Biochemist: The target is a sensory transduction regulator from Azospirillaceae, possibly just one domain of it: MSRILLTALVAITLTGPARAQTADQPPDPGFSLEVRGGPTDIPPEQFRRDVLAALPPDLLDPARNFTRADGYQRDGRYRMVLLFHRGAEEVATGNLCTAAQAQTLPAPPAKLKDLRSTTHLVAAFCENNKPRASARDQTVGETGPQQASFRFLVADVAKQLFPSGFDVLPGVGAAAPVASP

The starting binder is this nanobody: QVQLVESGGGLVQPGGSLRLSCAASGFISSLGAVAWFRQAPGKEREGVSWLLLIDGSTTYVDSVKDRFTISRHNANNTVYLQMNMLKPEDTAIYYCAARKGHHPSSYPERYQYWGQGTQVTVSS

Predicted starting complex, target first:
């Protein structure tokens, strides 16, 4: 007498979950964060998380950041582009909002100990390929994501991109977008 | 609003020493960093030494490291630059500069407050 085995085979091919924020990661600010030119001894995705953690906390506040407001629909047109490089001199970067400019600068070696260890940060806030704002700054001496000088550099440059606060779209004439109907 | 006044420049022989002072007054609680810049004839203004006020950390360009020491006196709001083993290439106008930011920027445009400058001349 054969036994009937009921096997419920549920083979659901679920795509991996969307990159949801976890308790161990800082929240995204509601626009893309593109980070280039990090130290060669830090994995690029880890460096991006370190930069995200260094951004001003106002970027997480819906009252202070229009891309976090209720009803704002994230459509991919806004991004903050941060390009790090090391060396005694700043390298001309052109328009950071275009793909060609995004690929022009290799990261310098992280182990330089003099003016060649100066960390330069060049940044743009982009609407598609158009820079709404640009900023630059630098910190002299050895610095990395665990150093206070690194975090202050990142925060200062982010604030330079938004001189009227993160609730105001930078550039000519535009008020912060109202949430979509 | 901050005012900075440098003093202590002068003429010195190679191998000699000078101590520059930068006295700060006004709303100095807003400051995050103090730096010394210098400008030699025909050259751009360049950063030399930095003091971060939040933790007292110091940074130097390589050409002055181990010869120059930046420090502050806790009681009198004065930042010093002790310059030892001076060389003719150290001849410049030295400027004290301060900023609200807390990282040592070498960009002069990131500094909100500047002194008038003090001449240092190292005769060969």

Where do they meet?

Structural biologist: Numbering sequentially along each chain, with no antibody scheme, the binder's CDR3 lies against the target's D137 to T139 strand and a helix carrying F152 and D156. CDR2 touches target V140 and F152, and the framework reaches target L115. These structures are predictions, and every binding outcome is computed from them rather than measured.

Biochemist: With the starting design as our reference, how would R to D at position 99, in CDR3, change the interaction?

Structural biologist: It is predicted to weaken it. Binder R99 forms salt bridges with target D137 and D156, whereas the variant has no reliable pose. An aspartate would plausibly be repelled by that acidic patch.

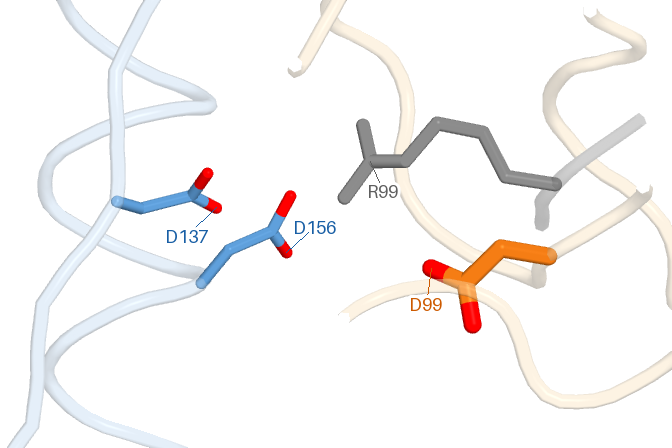
R to D at position 99, with the old side chain gray, the new one orange, and target D137 and D156 blue. Only one of the repeated predictions is pictured each time, with dashes for its possible hydrogen bonds; a bond that most other predictions lack is treated as absent in the text.

Biochemist: What do R to F at position 99 and S to T at position 106, both in CDR3, do to affinity?

Structural biologist: They reduce the predicted affinity. Phenylalanine cannot make the arginine's salt bridges, and threonine adds a methyl group where binder S106 hydrogen-bonds to target Q138. The complex is too uncertain to show new contacts, and I can't divide the blame between the substitutions.

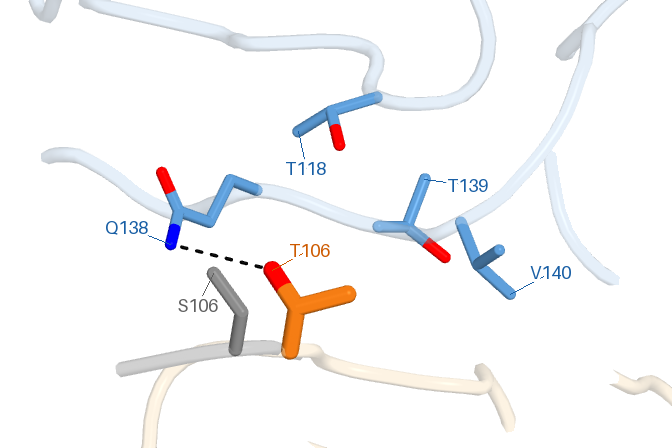
S to T at position 106, with target T118, Q138, T139 and V140.

Biochemist: Is S to V at position 106, together with Y to V at position 107, likely to hurt?

Structural biologist: Yes, binding is expected to suffer badly. Binder Y107 hydrogen-bonds to target E90, H120 and R136 and rests against R136 through Q138. Valines offer neither those side-chain bonds nor the serine's bond to target Q138. That may be the cause, though the variant cannot be placed with confidence.

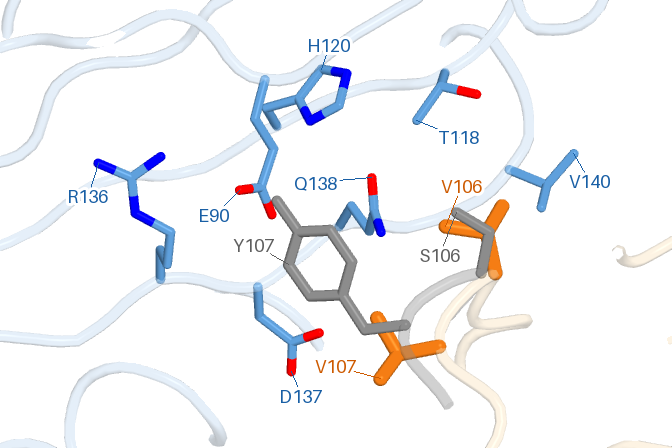
S to V at position 106 and Y to V at position 107, with target E90, H120, R136 and Q138.

Biochemist: How would T to S at position 59, in CDR2, change the interaction?

Structural biologist: It would weaken it, by the prediction. Binder T59 leans on target V140, and serine lacks its methyl group. I suspect a lost hydrophobic contact, but there is no dependable pose to confirm that.

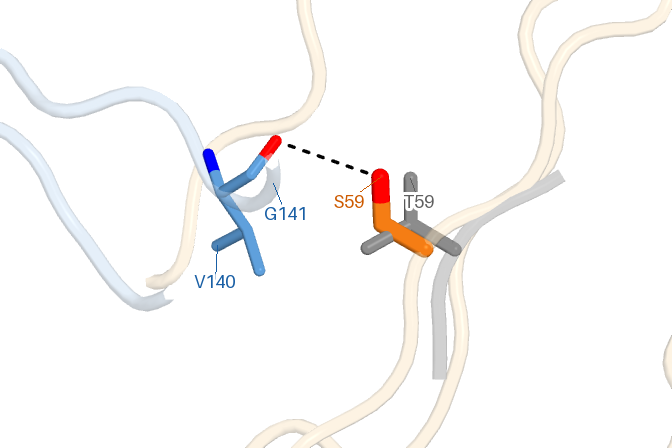
T to S at position 59, with target V140 and G141.

Biochemist: What does Y to H at position 107 do to affinity on its own?

Structural biologist: It sharply reduces the computed affinity, and the binding geometry becomes uncertain. Histidine is aromatic and polar but shorter, so it probably cannot span target E90, H120 and R136 as tyrosine does. Insufficient reach would fit the valine variant too.

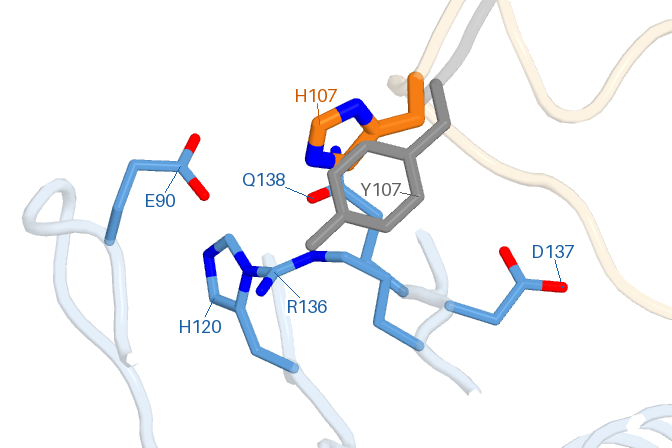
Y to H at position 107, with target E90, H120 and R136 through Q138.

Biochemist: Is P to Y at position 104, in CDR3, likely to hurt?

Structural biologist: Yes, the predicted loss is large, with no convincing placement on the target. The backbone of binder P104 hydrogen-bonds to that of target V140. Proline's ring may hold the loop in the shape this pairing needs, which a bulky, freer tyrosine might not.

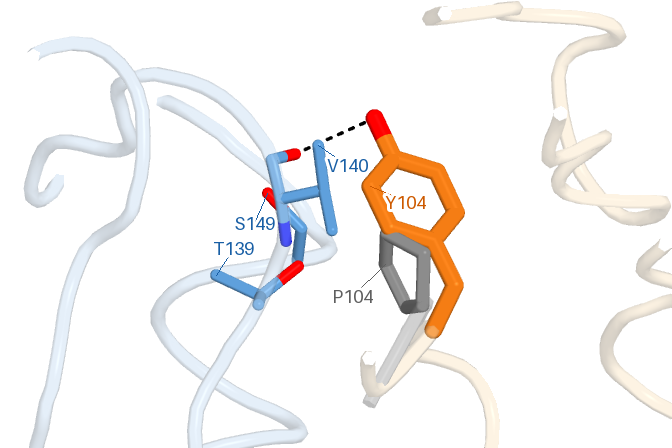
P to Y at position 104, with target T139, V140 and S149.

Biochemist: How would G to P at position 101, also in CDR3, change the interaction?

Structural biologist: It is predicted to strengthen it, and this variant becomes the reference. Glycine has no steady contact, while proline sits against target F152. Binder H102 shifts from target F152 to D156, and binder L52 picks up target A148 and S149. Proline may both stiffen the loop and give the aromatic ring a nonpolar partner. Binder R99 loses its salt bridges, so they appear dispensable in this arrangement.

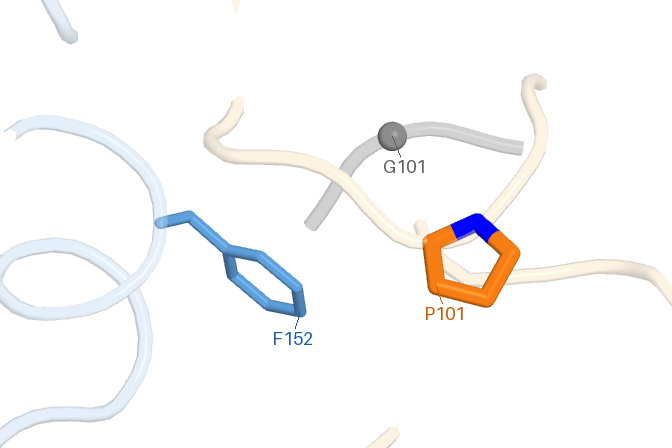
G to P at position 101, with target F152 and the old binder laid onto the new pose.

Biochemist: What does S to A at position 106 do to affinity?

Structural biologist: It raises the modelled affinity and is carried forward. In the reference, binder S106 now only grazes target Q138 and V140. Alanine brushes those plus target L112 and L115, and binder S105 gains a hydrogen bond to target Q138. Shedding an underused hydroxyl probably suits these largely hydrophobic surroundings.

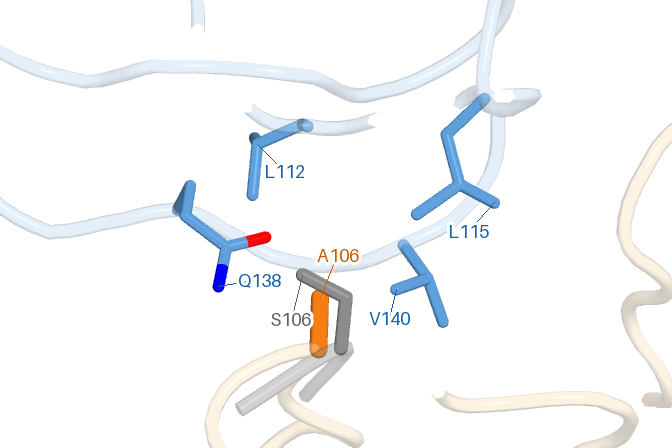
S to A at position 106, with target L112, L115, Q138 and V140.

Biochemist: Are W to D at position 50 and D to L at position 55, both in CDR2, likely to hurt?

Structural biologist: Yes, predicted binding falls steeply, and no trustworthy pose emerges. Binder W50 covers target L115 and V140, a poor place for a charge. Binder D55 hydrogen-bonds to the backbone of target A148, which a leucine side chain cannot do. Either substitution, or both, could be responsible.

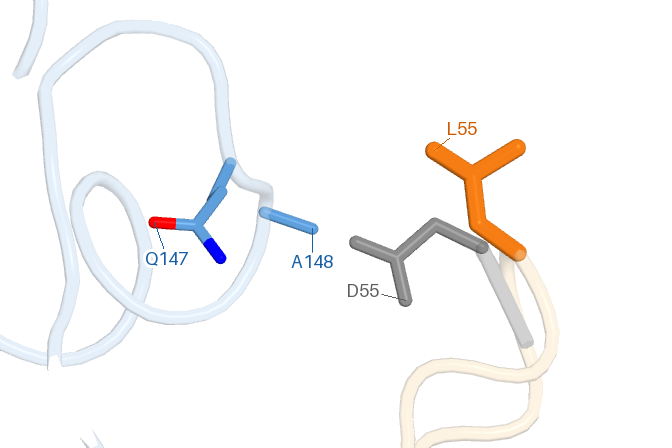
D to L at position 55, with target Q147 and A148 and the variant laid onto the earlier design's pose.

Biochemist: How would H to F at position 103, in CDR3, change the interaction?

Structural biologist: It is expected to weaken it greatly. Binder H103 hydrogen-bonds to target D137, D156 and the Q138 backbone, while nestling among target T139, S149, F152 and L153. Phenylalanine's placement is unresolved, but its ring cannot make those bonds and would presumably leave polar partners unsatisfied.

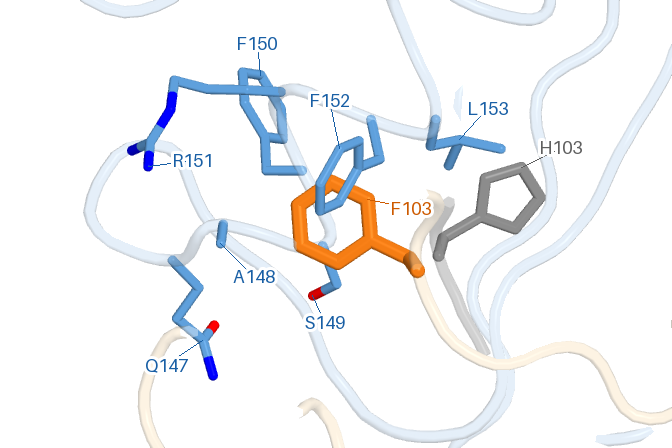
H to F at position 103, with target Q147 through L153 and the variant laid onto the earlier design's pose.

Biochemist: What do A to V at position 33, in CDR1, and I to L at position 54, in CDR2, do to affinity?

Structural biologist: They raise the predicted affinity, and both enter the reference. Isoleucine only skims target A148 and F152, whereas leucine settles against them, although binder S105 loses its bond to target Q138. Position 33 has no steady target contact either way. Leucine's different branching may fit the helix better, but valine could contribute indirectly, so the credit stays with the pair.

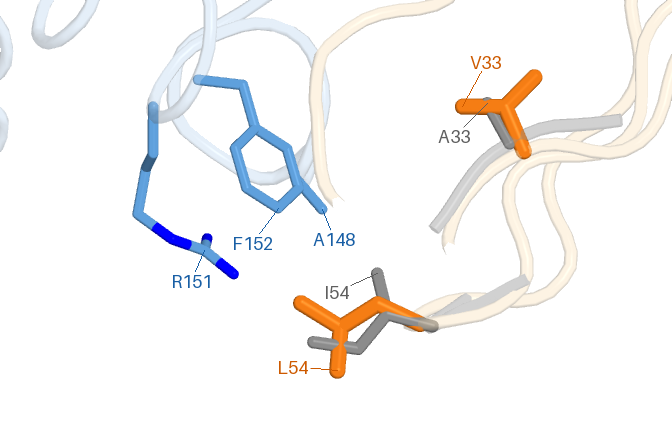
A to V at position 33 and I to L at position 54, with target A148, R151 and F152.

Biochemist: Is W to M at position 50 likely to hurt?

Structural biologist: Yes, severely, according to the prediction. Methionine keeps the contact with target V140 but loses target L115. Hydrophobicity alone seems insufficient: tryptophan's broad ring probably bridges the patch in a way that neither methionine nor aspartate can.

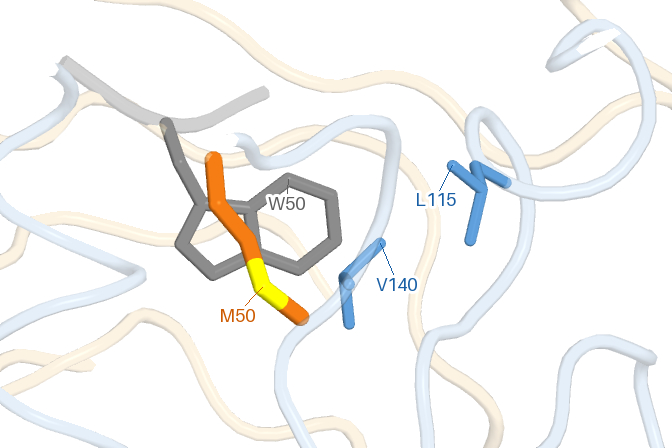
W to M at position 50, with target L115 and V140.

Biochemist: How would L to V at position 52, in CDR2, change the interaction?

Structural biologist: It would strengthen it, as modelled, so this becomes the reference. Leucine lies against target A148 and S149, while valine hardly reaches A148. Binder A106 gains contact with target K111, and binder L54 loses target F152. A smaller side chain might let the binder reseat, but the contacts don't clearly explain the gain.

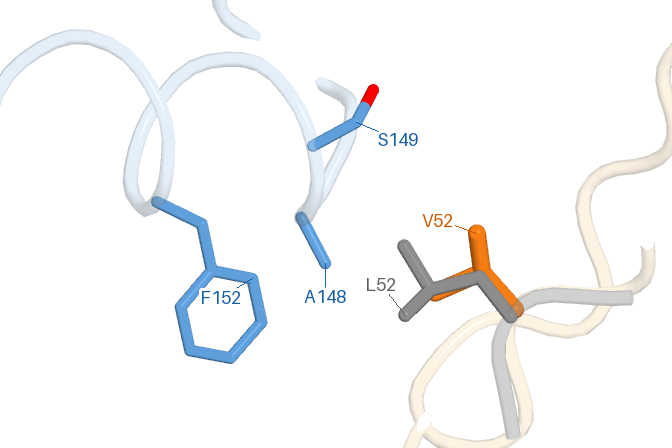
L to V at position 52, with target A148, S149 and F152.

Biochemist: What does P to L at position 101 do to affinity?

Structural biologist: It greatly reduces the computed affinity. Leucine gives up proline's contact with target F152 and merely brushes target D156. Binder L54 and H102 move onto F152, leaving target A148 and D156 respectively. Binder Y107 gains contact with target Q138, but the backbone of binder R45 loses its hydrogen bond to target K111. Since proline outperforms both glycine and leucine, its constrained shape probably matters.

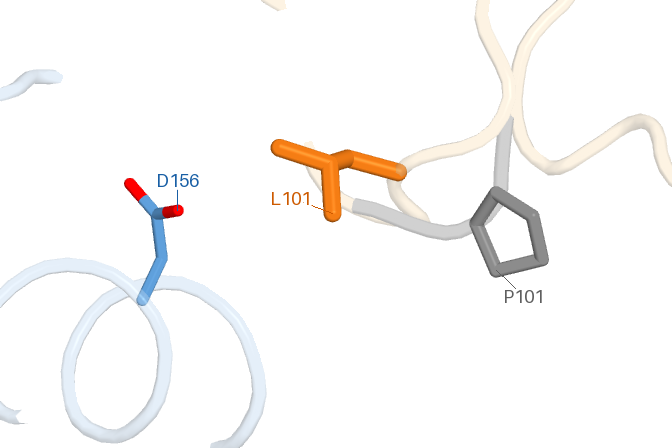
P to L at position 101, with target D156 and the old binder laid onto the new pose.

Biochemist: Is P to R at position 104 likely to hurt?

Structural biologist: Yes, a large loss is predicted. Arginine keeps proline's contacts with target T139 and V140, and adds hydrogen bonds to target T139, S149 and the backbones of V140 and E142. Elsewhere, however, target K111 loses its salt bridge with binder E44 and its bond to binder R45, and binder T59 leaves target G141. As with tyrosine, a large replacement for proline may disturb the overall fit, outweighing any local gains.

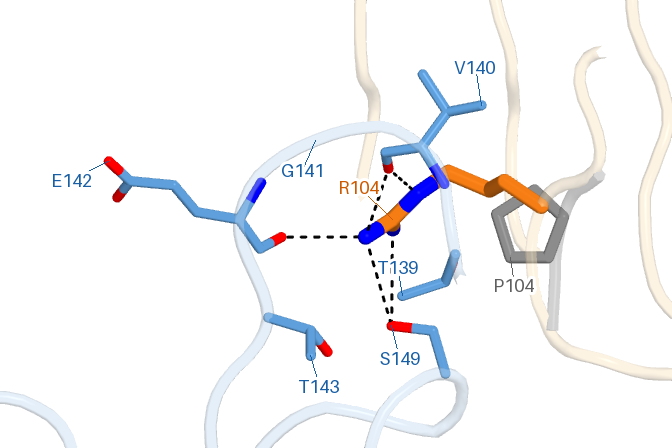
P to R at position 104, with target T139 through T143 and S149.

Biochemist: Which design comes out best overall?

Structural biologist: The one combining A to V at position 33, L to V at position 52, I to L at position 54, G to P at position 101 and S to A at position 106. It is predicted to bind far better than the start, with a confidently modelled interface.

Its sequence is: QVQLVESGGGLVQPGGSLRLSCAASGFISSLGVVAWFRQAPGKEREGVSWLVLLDGSTTYVDSVKDRFTISRHNANNTVYLQMNMLKPEDTAIYYCAARKPHHPSAYPERYQYWGQGTQVTVSS

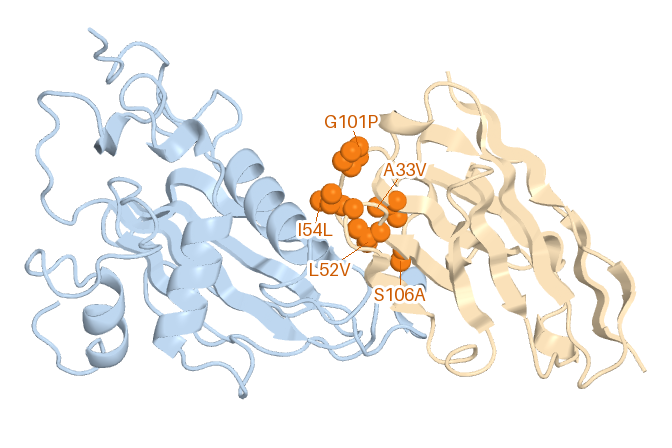
The whole final complex, with the target pale blue, the binder pale orange and side chains that differ from the start as orange spheres.

Biochemist: So what does this target want from a binder?

Structural biologist: The predictions favor a constrained CDR3, with P101 against target F152, P104 pairing its backbone with target V140, and the polar ring of H103 between the target's strand and helix. They prefer a small alanine at binder position 106 and, at least in the starting pose, tyrosine at 107.

In CDR2 they favor broad W50 over target L115 and V140, T59 beside V140, and the smaller valine at 52. Leucine at 54, against target A148, is supported only together with valine at 33. Around this core, binder E44, D62 and R110 form salt bridges with target K111, R116 and D137 respectively, though no variant tests them directly.

The predictions argue against an acid at binder position 99, shrinking W50, T59 or Y107, stripping the polarity from H103, or replacing either proline, even with a residue that offers more hydrogen bonds.